The target is the mouse prolactin-inducible protein homolog.

Target sequence: QDDENVRKPLLIEIDVPSTAQENQEITVQVTVETQYRECMVIKAYLVSNEPMEGAFNYVQTRCLCNDHPIRFFWDIIITRTVTFATVIDIVREKNICPNDMAVVPITANRYYTYNTVRMN

Starting antibody Fv, numbered sequentially along each chain: VH: QVQLVQSGAEVKKPGSSVKVSCKASGYNIVFHQTHWVRQAPGQGLEWMGEILPILKTLDYNQRFKGRVTITADESTSTAYMELSSLRSEDTAVYYCARGPGDSKNYPEIWGQGTLVTVSS VL: DIVMTQTPLSLSVTPGQPASISCRSSQSLLNGDGDNLLHWYLQKPGQSPQLLIYEASNRASGVPDRFSGSGSGTDFTLKISRVEAEDVGVYYCMQSLQVPFTFGQGTKLEIK

In silico complex, binder last:
């Protein structure tokens, strides 16, 4: 018999260049889907231990449902080799999903991964 | 070659404090959890807490609440665990261990251990 | 806290023979992604613990293939297909599903 399928709260794809020229603006694109039948409020943000420049220092909050993926974009101006974390949190927050119909999983409610952009 | 090197053995009196250091090499401690685990003589392993600097995560085993302080210093690549109000029952080997990072979290690479003896 | 229970607490094994250690948790260790957050460690005499198996069934780097892990939810097993002298020590399971992370009591493996 087939094993029971596990519905993942988040499926995440990150598209970011691995290299850039000095003062080049690059875009970090994150695509998020859910396999849950319920919606979730997600917060997406970047964190680094090094100073970064550009349109990146803000949290984006969206209602994620299973009808289509959500894309997030940040722009970073590369002035040095940088490593950053991309973080997606599933949170409890009102007035984001229609009728506040959203869930927070007991576990697996935070995803993060690291990317490095090397300056040439 | 990832390596964790801990400070040397200490003998302490009851009521005092001890601060054990854990020097990391071969990686950037900001991007990995550092766990602290202790082992009393002839006993099993007891998880004390963890720190993940990039996300400012700091978790303590409630058993030690108020007595344990875990910190990390990126500039020296060193994590610290301080245990205050020492009792004879705190005699143990104290280990630091690095987590794997990237949303995974468990002790992966261990230091050599630091014996702390608490006696009058 | 999640209680981790190992059986047996002690094993004596003839070299070349198999060994099996059981770990049971007081609640399911499956996370929302379907990963079992259960790990196995070996502490050889006089040494620090070392990771053998992570997430129930994955061997850590450098761990011989005679070690294997299996199980899901609340019941997990570590198997050694042919015990060697270097395998002596204390084996611990550990859960990382929720804080505080907790270890089993340990299973001491000795050569008969």
């Amino acid at each position: 018999q087939d094993d029971e399928n596990v519905r993942k709260p988040l499926l995440i794809e990150i598209d970011v260049p691995s290299t850039a020229q000095e003062n080049q603006e690059i875009t970090v694109q994150v695509t998020v889907e859910t396999q849950y039948r319920e919606c979730m409020v997600i917060k997406a943000y970047l964190v680094s231990n090094e100073p970064m420049e550009g349109a990146f220092n803000y949290v984006q909050t969206r209602c994620l449902c299973n009808d289509h993926p959500i894309r997030f974009f940040w722009d970073i101006i590369i002035t040095r080799t940088v490593t950053f974390a991309t973080v997606i949190d599933i949170v409890r927050e009102k007035n984001i999903c229609p009728n506040d119909m959203a869930v927070v999983p007991i576990t697996a409610n935070r995803y993060y991964t690291y990317n490095t952009v090397r300056m040439n | 070659q990832v390596q964790l090197v801990q400070s040397g053995a200490e003998v302490k009196k009851p009521g005092s404090s001890v601060k054990v250091s854990c020097k990391a090499s071969g990686y950037n401690i900001v991007f990995h959890q550092t766990h602290w685990v202790r082992q009393a003589p002839g006993q099993g392993l007891e998880w004390m807490g963890e720190i993940l600097p990039i996300l400012k995560t700091l978790d303590y085993n409630q058993r030690f609440k108020g007595r344990v302080t875990i910190t990390a210093d990126e500039s020296t690549s060193t994590a610290y665990m301080e245990l205050s109000s020492l009792r004879s029952e705190d005699t143990a080997v104290y280990y630091c261990a690095r987590g794997p990072g990237d949303s995974k979290n468990y002790p992966e690479i261990w230091g050599q251990g630091t014996l702390v003896t608490v006696s009058s | 806290d999640i209680v981790m229970t190992q059986t047996p607490l002690s094993l004596s094994v003839t070299p070349g023979q198999p060994a099996s250690i059981s770990c049971r948790s007081s609640q399911s260790l499956l996370n929302g992604d379907g990963d079992n957050l259960l790990h196995w460690y070996l502490q050889k005499p006089g040494q620090s613990p070392q990771l053998l198996i992570y997430e129930a069934s994955n061997r850590a780097s450098g761990v011989p293939d005679r070690f294997s892990g299996s199980g899901s939810g609340t019941d997990f097993t570590l198997k050694i297909s042919r015990v060697e002298a270097e395998d002596v020590g204390v084996y611990y399971c550990m859960q990382s599903l929720q804080v505080p992370f907790t270890f089993g009591q340990g299973t001491k493996l000795e050569i008969k």

All structures and binding outcomes described here come from prediction, not from measurement.

## Variant 1: VH 57 and VL 32

Following VH T57→E and VL G32→D, the predicted complex is more stable. VH T57 only grazes target R110, whereas the longer, negatively charged glutamate forms a salt bridge with it. In CDR-L1, glycine offers just a backbone hydrogen bond to target T107. Aspartate keeps that bond, rests against target P105 and T107, and adds hydrogen bonds to the T107 side chain and the backbone of I106 and T107. Either replacement could account for the gain, and the pair becomes the working design.

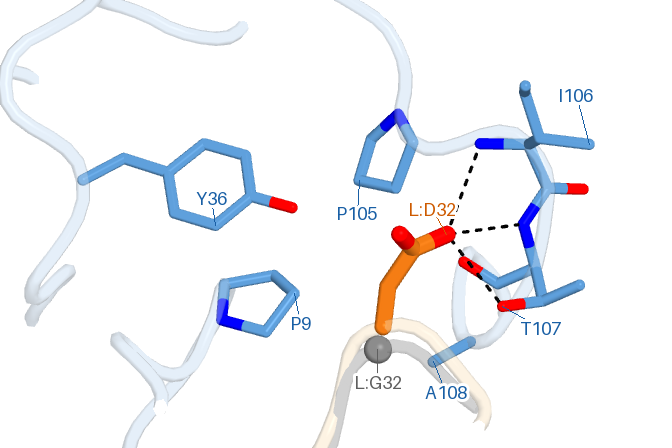
VL G32→D beside target P105, I106 and T107, with the old residue in gray, the new in orange and the target in blue. Each close-up shows one of several predicted models, with close polar atoms joined by dashes; a bond that most other predictions lack is treated as absent in the text.

## Variant 2: VH 54

Given VH I54→Q, binding is expected to be essentially unaltered. The CDR-H2 isoleucine lies against target V47, S48, N49 and Y114. Glutamine preserves most of this packing and hydrogen bonds to N49 and the V47 backbone. However, VH V30, F31 and E74 lose contacts with target N49, so gains and losses may cancel. The working design keeps isoleucine.

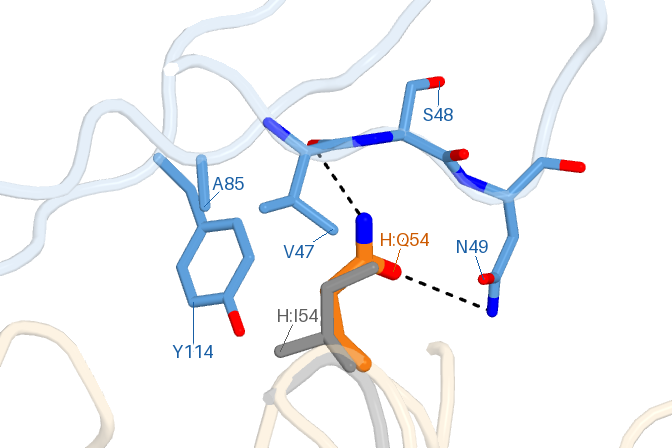
VH I54→Q among target V47, S48, N49 and Y114.

## Variant 3: VH 31 and VL 32

After VH F31→W and VL D32→T, the antibody is predicted to bind more loosely. Tryptophan keeps the phenylalanine's contacts with target T83 and Y114, exchanging N49 for F84. Threonine touches target P9 and hydrogen bonds to Y111, but gives up the aspartate's network at P105 through T107. That loss is a plausible cause, although the bulkier VH ring may contribute. Neither replacement is kept.

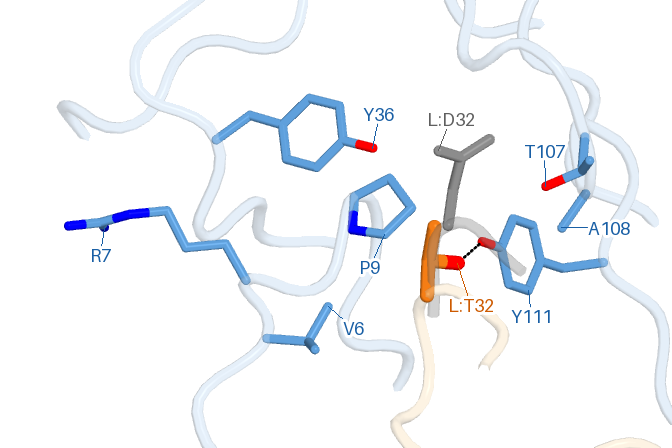
VL D32→T near target P9, T107 and Y111.

## Variant 4: VH 57

The predicted affinity with VH E57→T roughly equals that of the working design. Restoring threonine removes the salt bridge to target R110, and VH S103 loses a main-chain hydrogen bond to target Y112. The salt bridge appears to be worth little, perhaps because pairing charges costs them their contact with water. This points to VL D32 as the main source of the gain in variant 1. VH E57 stays.

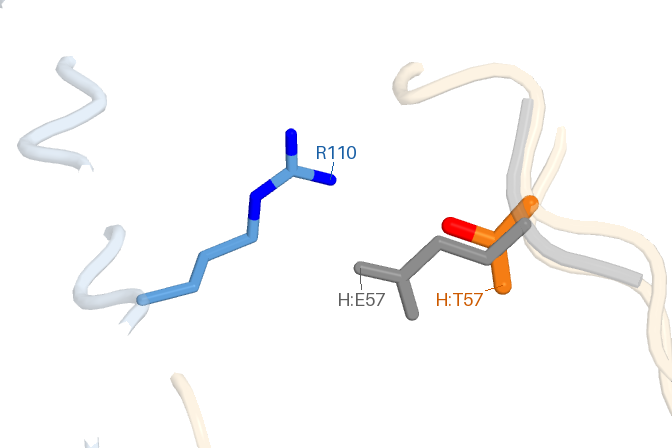
VH E57→T opposite target R110.

## Variant 5: VH 28 and VH 54

Following VH N28→S and VH I54→Y, the modelled complex is far less stable. Serine loses only a marginal contact with target N49. Tyrosine extends the isoleucine's packing to target F84 and A85 and hydrogen bonds to the backbone of V47, S48, N49 and T83. Meanwhile, VH V30, F31 and E74 stop packing against target N49. The large ring may crowd its neighbors, though its effect cannot be separated from the serine's. Added contacts evidently need not improve a design, and both replacements are discarded.

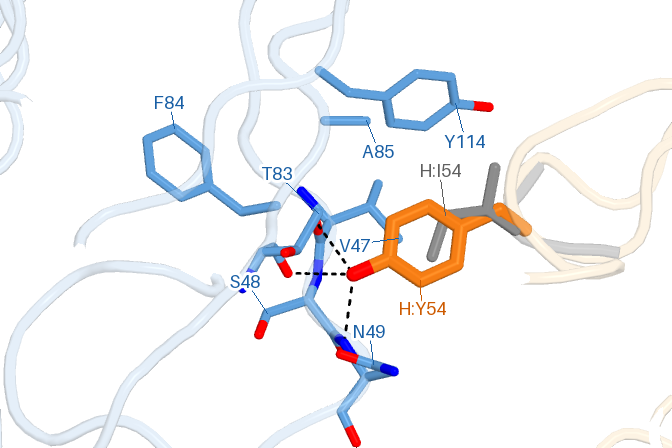
VH I54→Y with target V47 through N49, T83 through A85, and Y114.

## Variant 6: VH 30

Given VH V30→N, slightly improved binding is expected. Valine packs against target N49, while asparagine only brushes it here. Nearby, VH F31 trades target N49 for A85, and VH H32 gains contact with target Y114, although VH S103 loses packing against target Y112. The small benefit may come from CDR-H1 settling differently. VH N30 joins the working design.

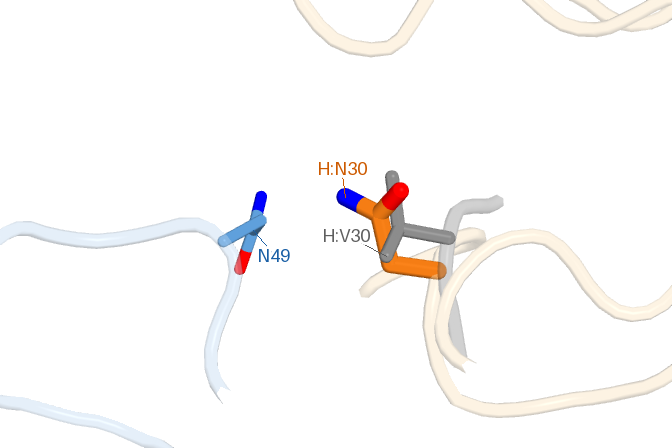
VH V30→N next to target N49.

## Variant 7: VH 103

After VH S103→D, the prediction is for looser binding. This CDR-H3 serine pairs its main chain with that of target Y112, on a strand, and also hydrogen bonds to that backbone through its side chain. Aspartate retains a side-chain bond and packs against target Y111 and Y112, but the main-chain pairing disappears. VH F31 also loses contact with target F84 and A85. A larger, charged residue may fit poorly so close to the strand. Serine is retained.

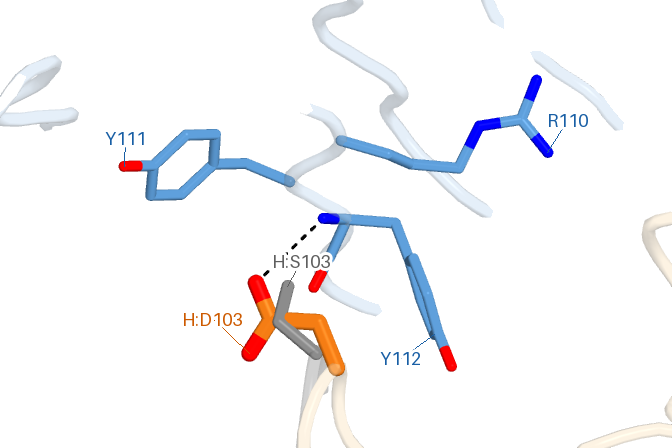
VH S103→D alongside target R110, Y111 and Y112.

## Variant 8: VH 101 and VH 103

The computed affinity with VH G101→L and VH S103→I falls far below that of the working design. Glycine scarcely reaches target Y112, while leucine lies against Y114. Isoleucine contacts target Y111 and Y112 but makes none of the serine's hydrogen bonds, and the antibody shifts on the target. Hydrophobic bulk seems a poor substitute for close polar pairing, though losing glycine's flexibility may also matter. Neither replacement is carried forward.

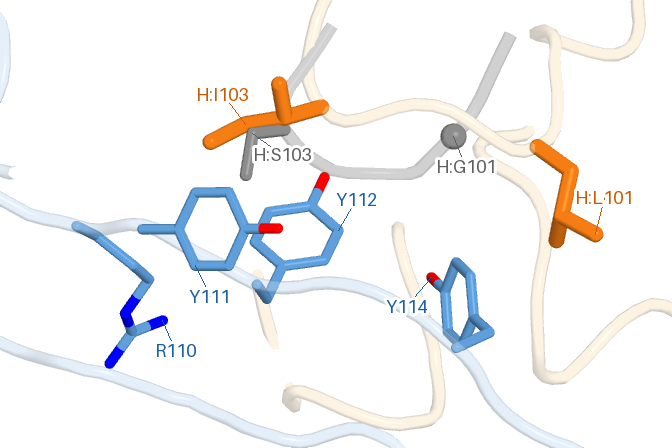
VH G101→L and VH S103→I near target Y111, Y112 and Y114.

## Variant 9: VH 102

Following VH D102→E, the complex is predicted to be more stable. Both acids hydrogen bond to target T113 and the Y114 backbone, and both pack against these residues. Some packing elsewhere is even lost, so the contacts do not explain the gain. Glutamate's extra methylene may let the same bonds form with less strain. VH E102 enters the working design.

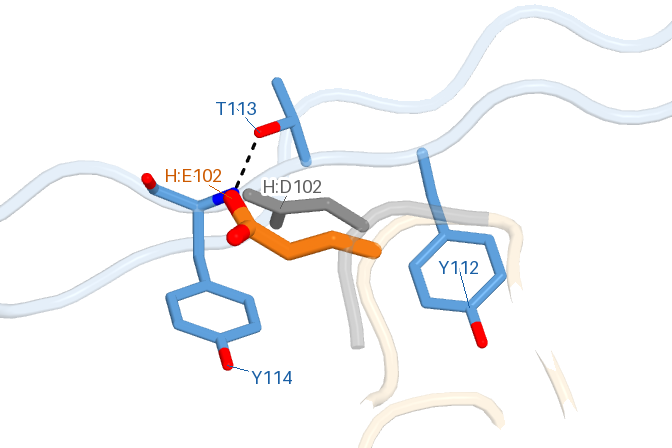
VH D102→E beside target Y112, T113 and Y114.

## Variant 10: VH 106

Given VH Y106→W, expected binding is about the same. Neither aromatic side chain makes lasting contact with the target, which probably explains the tolerance: even a CDR-H3 residue can lie outside the interface. The working design keeps tyrosine.

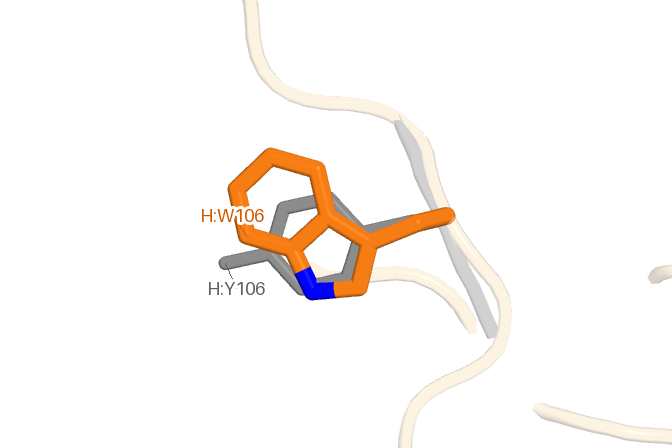
VH Y106→W, with no target residue close enough to be shown.

## Variant 11: VH 31 and VH 57

After VH F31→N and VH E57→Y, the antibody is predicted to bind far more loosely. Phenylalanine spans target T83, F84 and Y114, whereas the smaller, polar asparagine reaches only Y114. Tyrosine forfeits the salt bridge to target R110 and finds no stable partner. VH I54 also loses its hold on target V47, S48 and N49. Since the salt bridge is dispensable in variant 4, losing the phenyl ring is the likelier cause, but a penalty from tyrosine cannot be excluded. Both replacements are dropped.

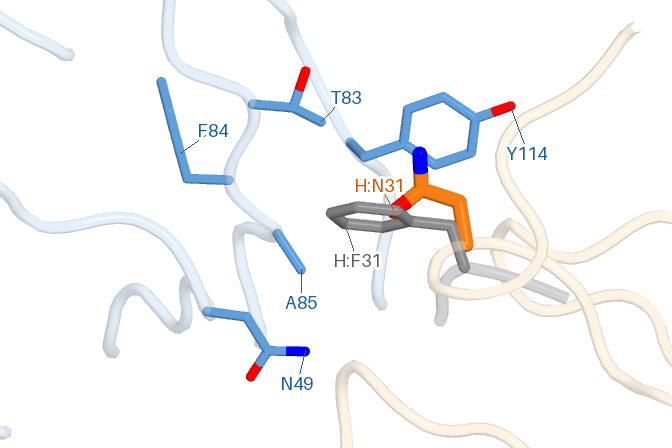
VH F31→N near target T83, F84 and Y114.

## Variant 12: VH 57

The modelled affinity with VH E57→Q is close to that of the working design. Glutamine resembles glutamate in size but lacks its charge, and no persistent contact replaces the salt bridge to target R110. As with threonine, the result suggests that this ion pair contributes little. Glutamate remains.

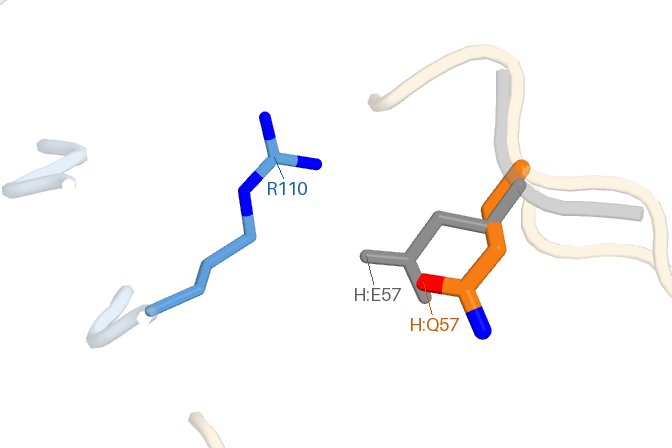
VH E57→Q near target R110.

## Variant 13: VH 28

Following VH N28→H, the computed complex is about equally stable. Asparagine only skims target N49, while histidine hydrogen bonds to it. Such a bond may simply replace one to water, bringing little net benefit. The working design keeps asparagine.

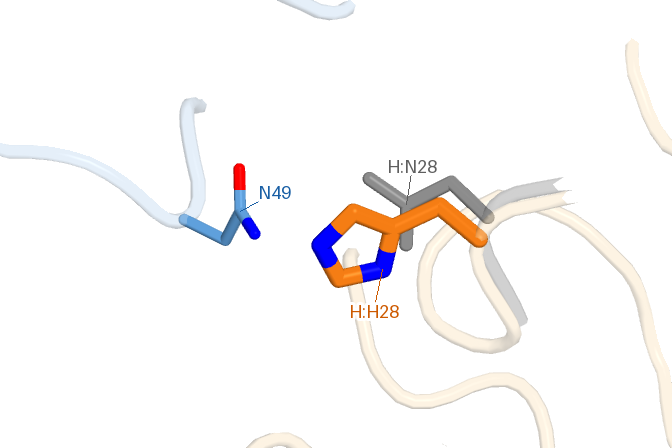
VH N28→H beside target N49.

## Variant 14: VL 32

Given VL D32→G, binding is expected to diminish. Glycine keeps its backbone hydrogen bond to target T107, but the side-chain packing and hydrogen bonds along P105, I106 and T107 vanish. This reversal isolates the aspartate and supports the inference that its short carboxylate side chain anchors the target loop. VL D32 is retained.

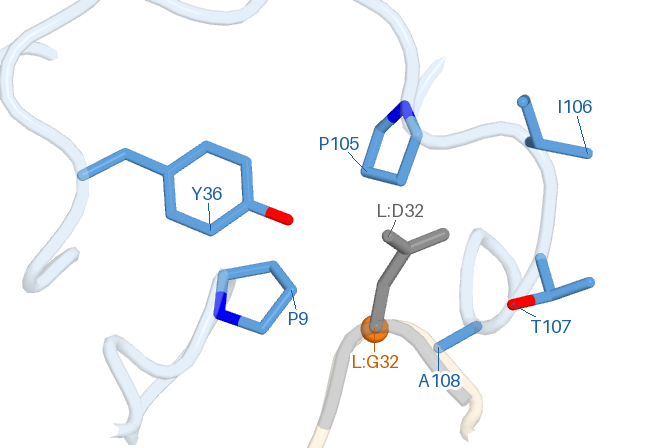
VL D32→G facing target P105, I106, T107 and A108.

## The final design

The best design is variant 9, which carries VH V30→N, VH T57→E, VH D102→E and VL G32→D. It is predicted to bind far better than the starting antibody, and its interface is modelled with confidence.

Final sequence: VH: QVQLVQSGAEVKKPGSSVKVSCKASGYNINFHQTHWVRQAPGQGLEWMGEILPILKELDYNQRFKGRVTITADESTSTAYMELSSLRSEDTAVYYCARGPGESKNYPEIWGQGTLVTVSS VL: DIVMTQTPLSLSVTPGQPASISCRSSQSLLNDDGDNLLHWYLQKPGQSPQLLIYEASNRASGVPDRFSGSGSGTDFTLKISRVEAEDVGVYYCMQSLQVPFTFGQGTKLEIK

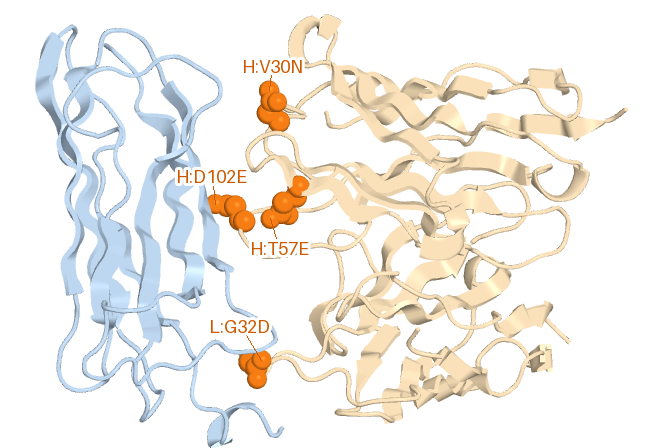
The whole final complex, with the target in pale blue, the antibody in pale orange and the replaced side chains as orange spheres.

## What the target wants from a binder

The predictions favor well-fitted polar contacts with the target's backbone. VL 32 is best as aspartate, which holds the target loop from P105 to T107. Along the target strand from Y112 to Y114, VH 102 does better with glutamate than aspartate, and VH 103 favors the small, neutral serine.

Hydrophobic packing completes the modelled interface. VH F31 covers target T83, F84 and Y114, VH I54 meets target V47 through N49, and the untested VH L52 and L55 lie against target Y112. VH 54 also accepts glutamine, so moderate size may matter more there than polarity. Asparagine at VH 30 helps slightly, whereas the salt bridge from VH 57 and an added hydrogen bond from VH 28 make little difference.

The predictions argue against glycine at VL 32 and aspartate at VH 103. With less certainty, because these replacements come in pairs, they also discourage threonine at VL 32, exchanging VH F31, tyrosine at VH 54, and hydrophobic bulk at VH 101 and 103.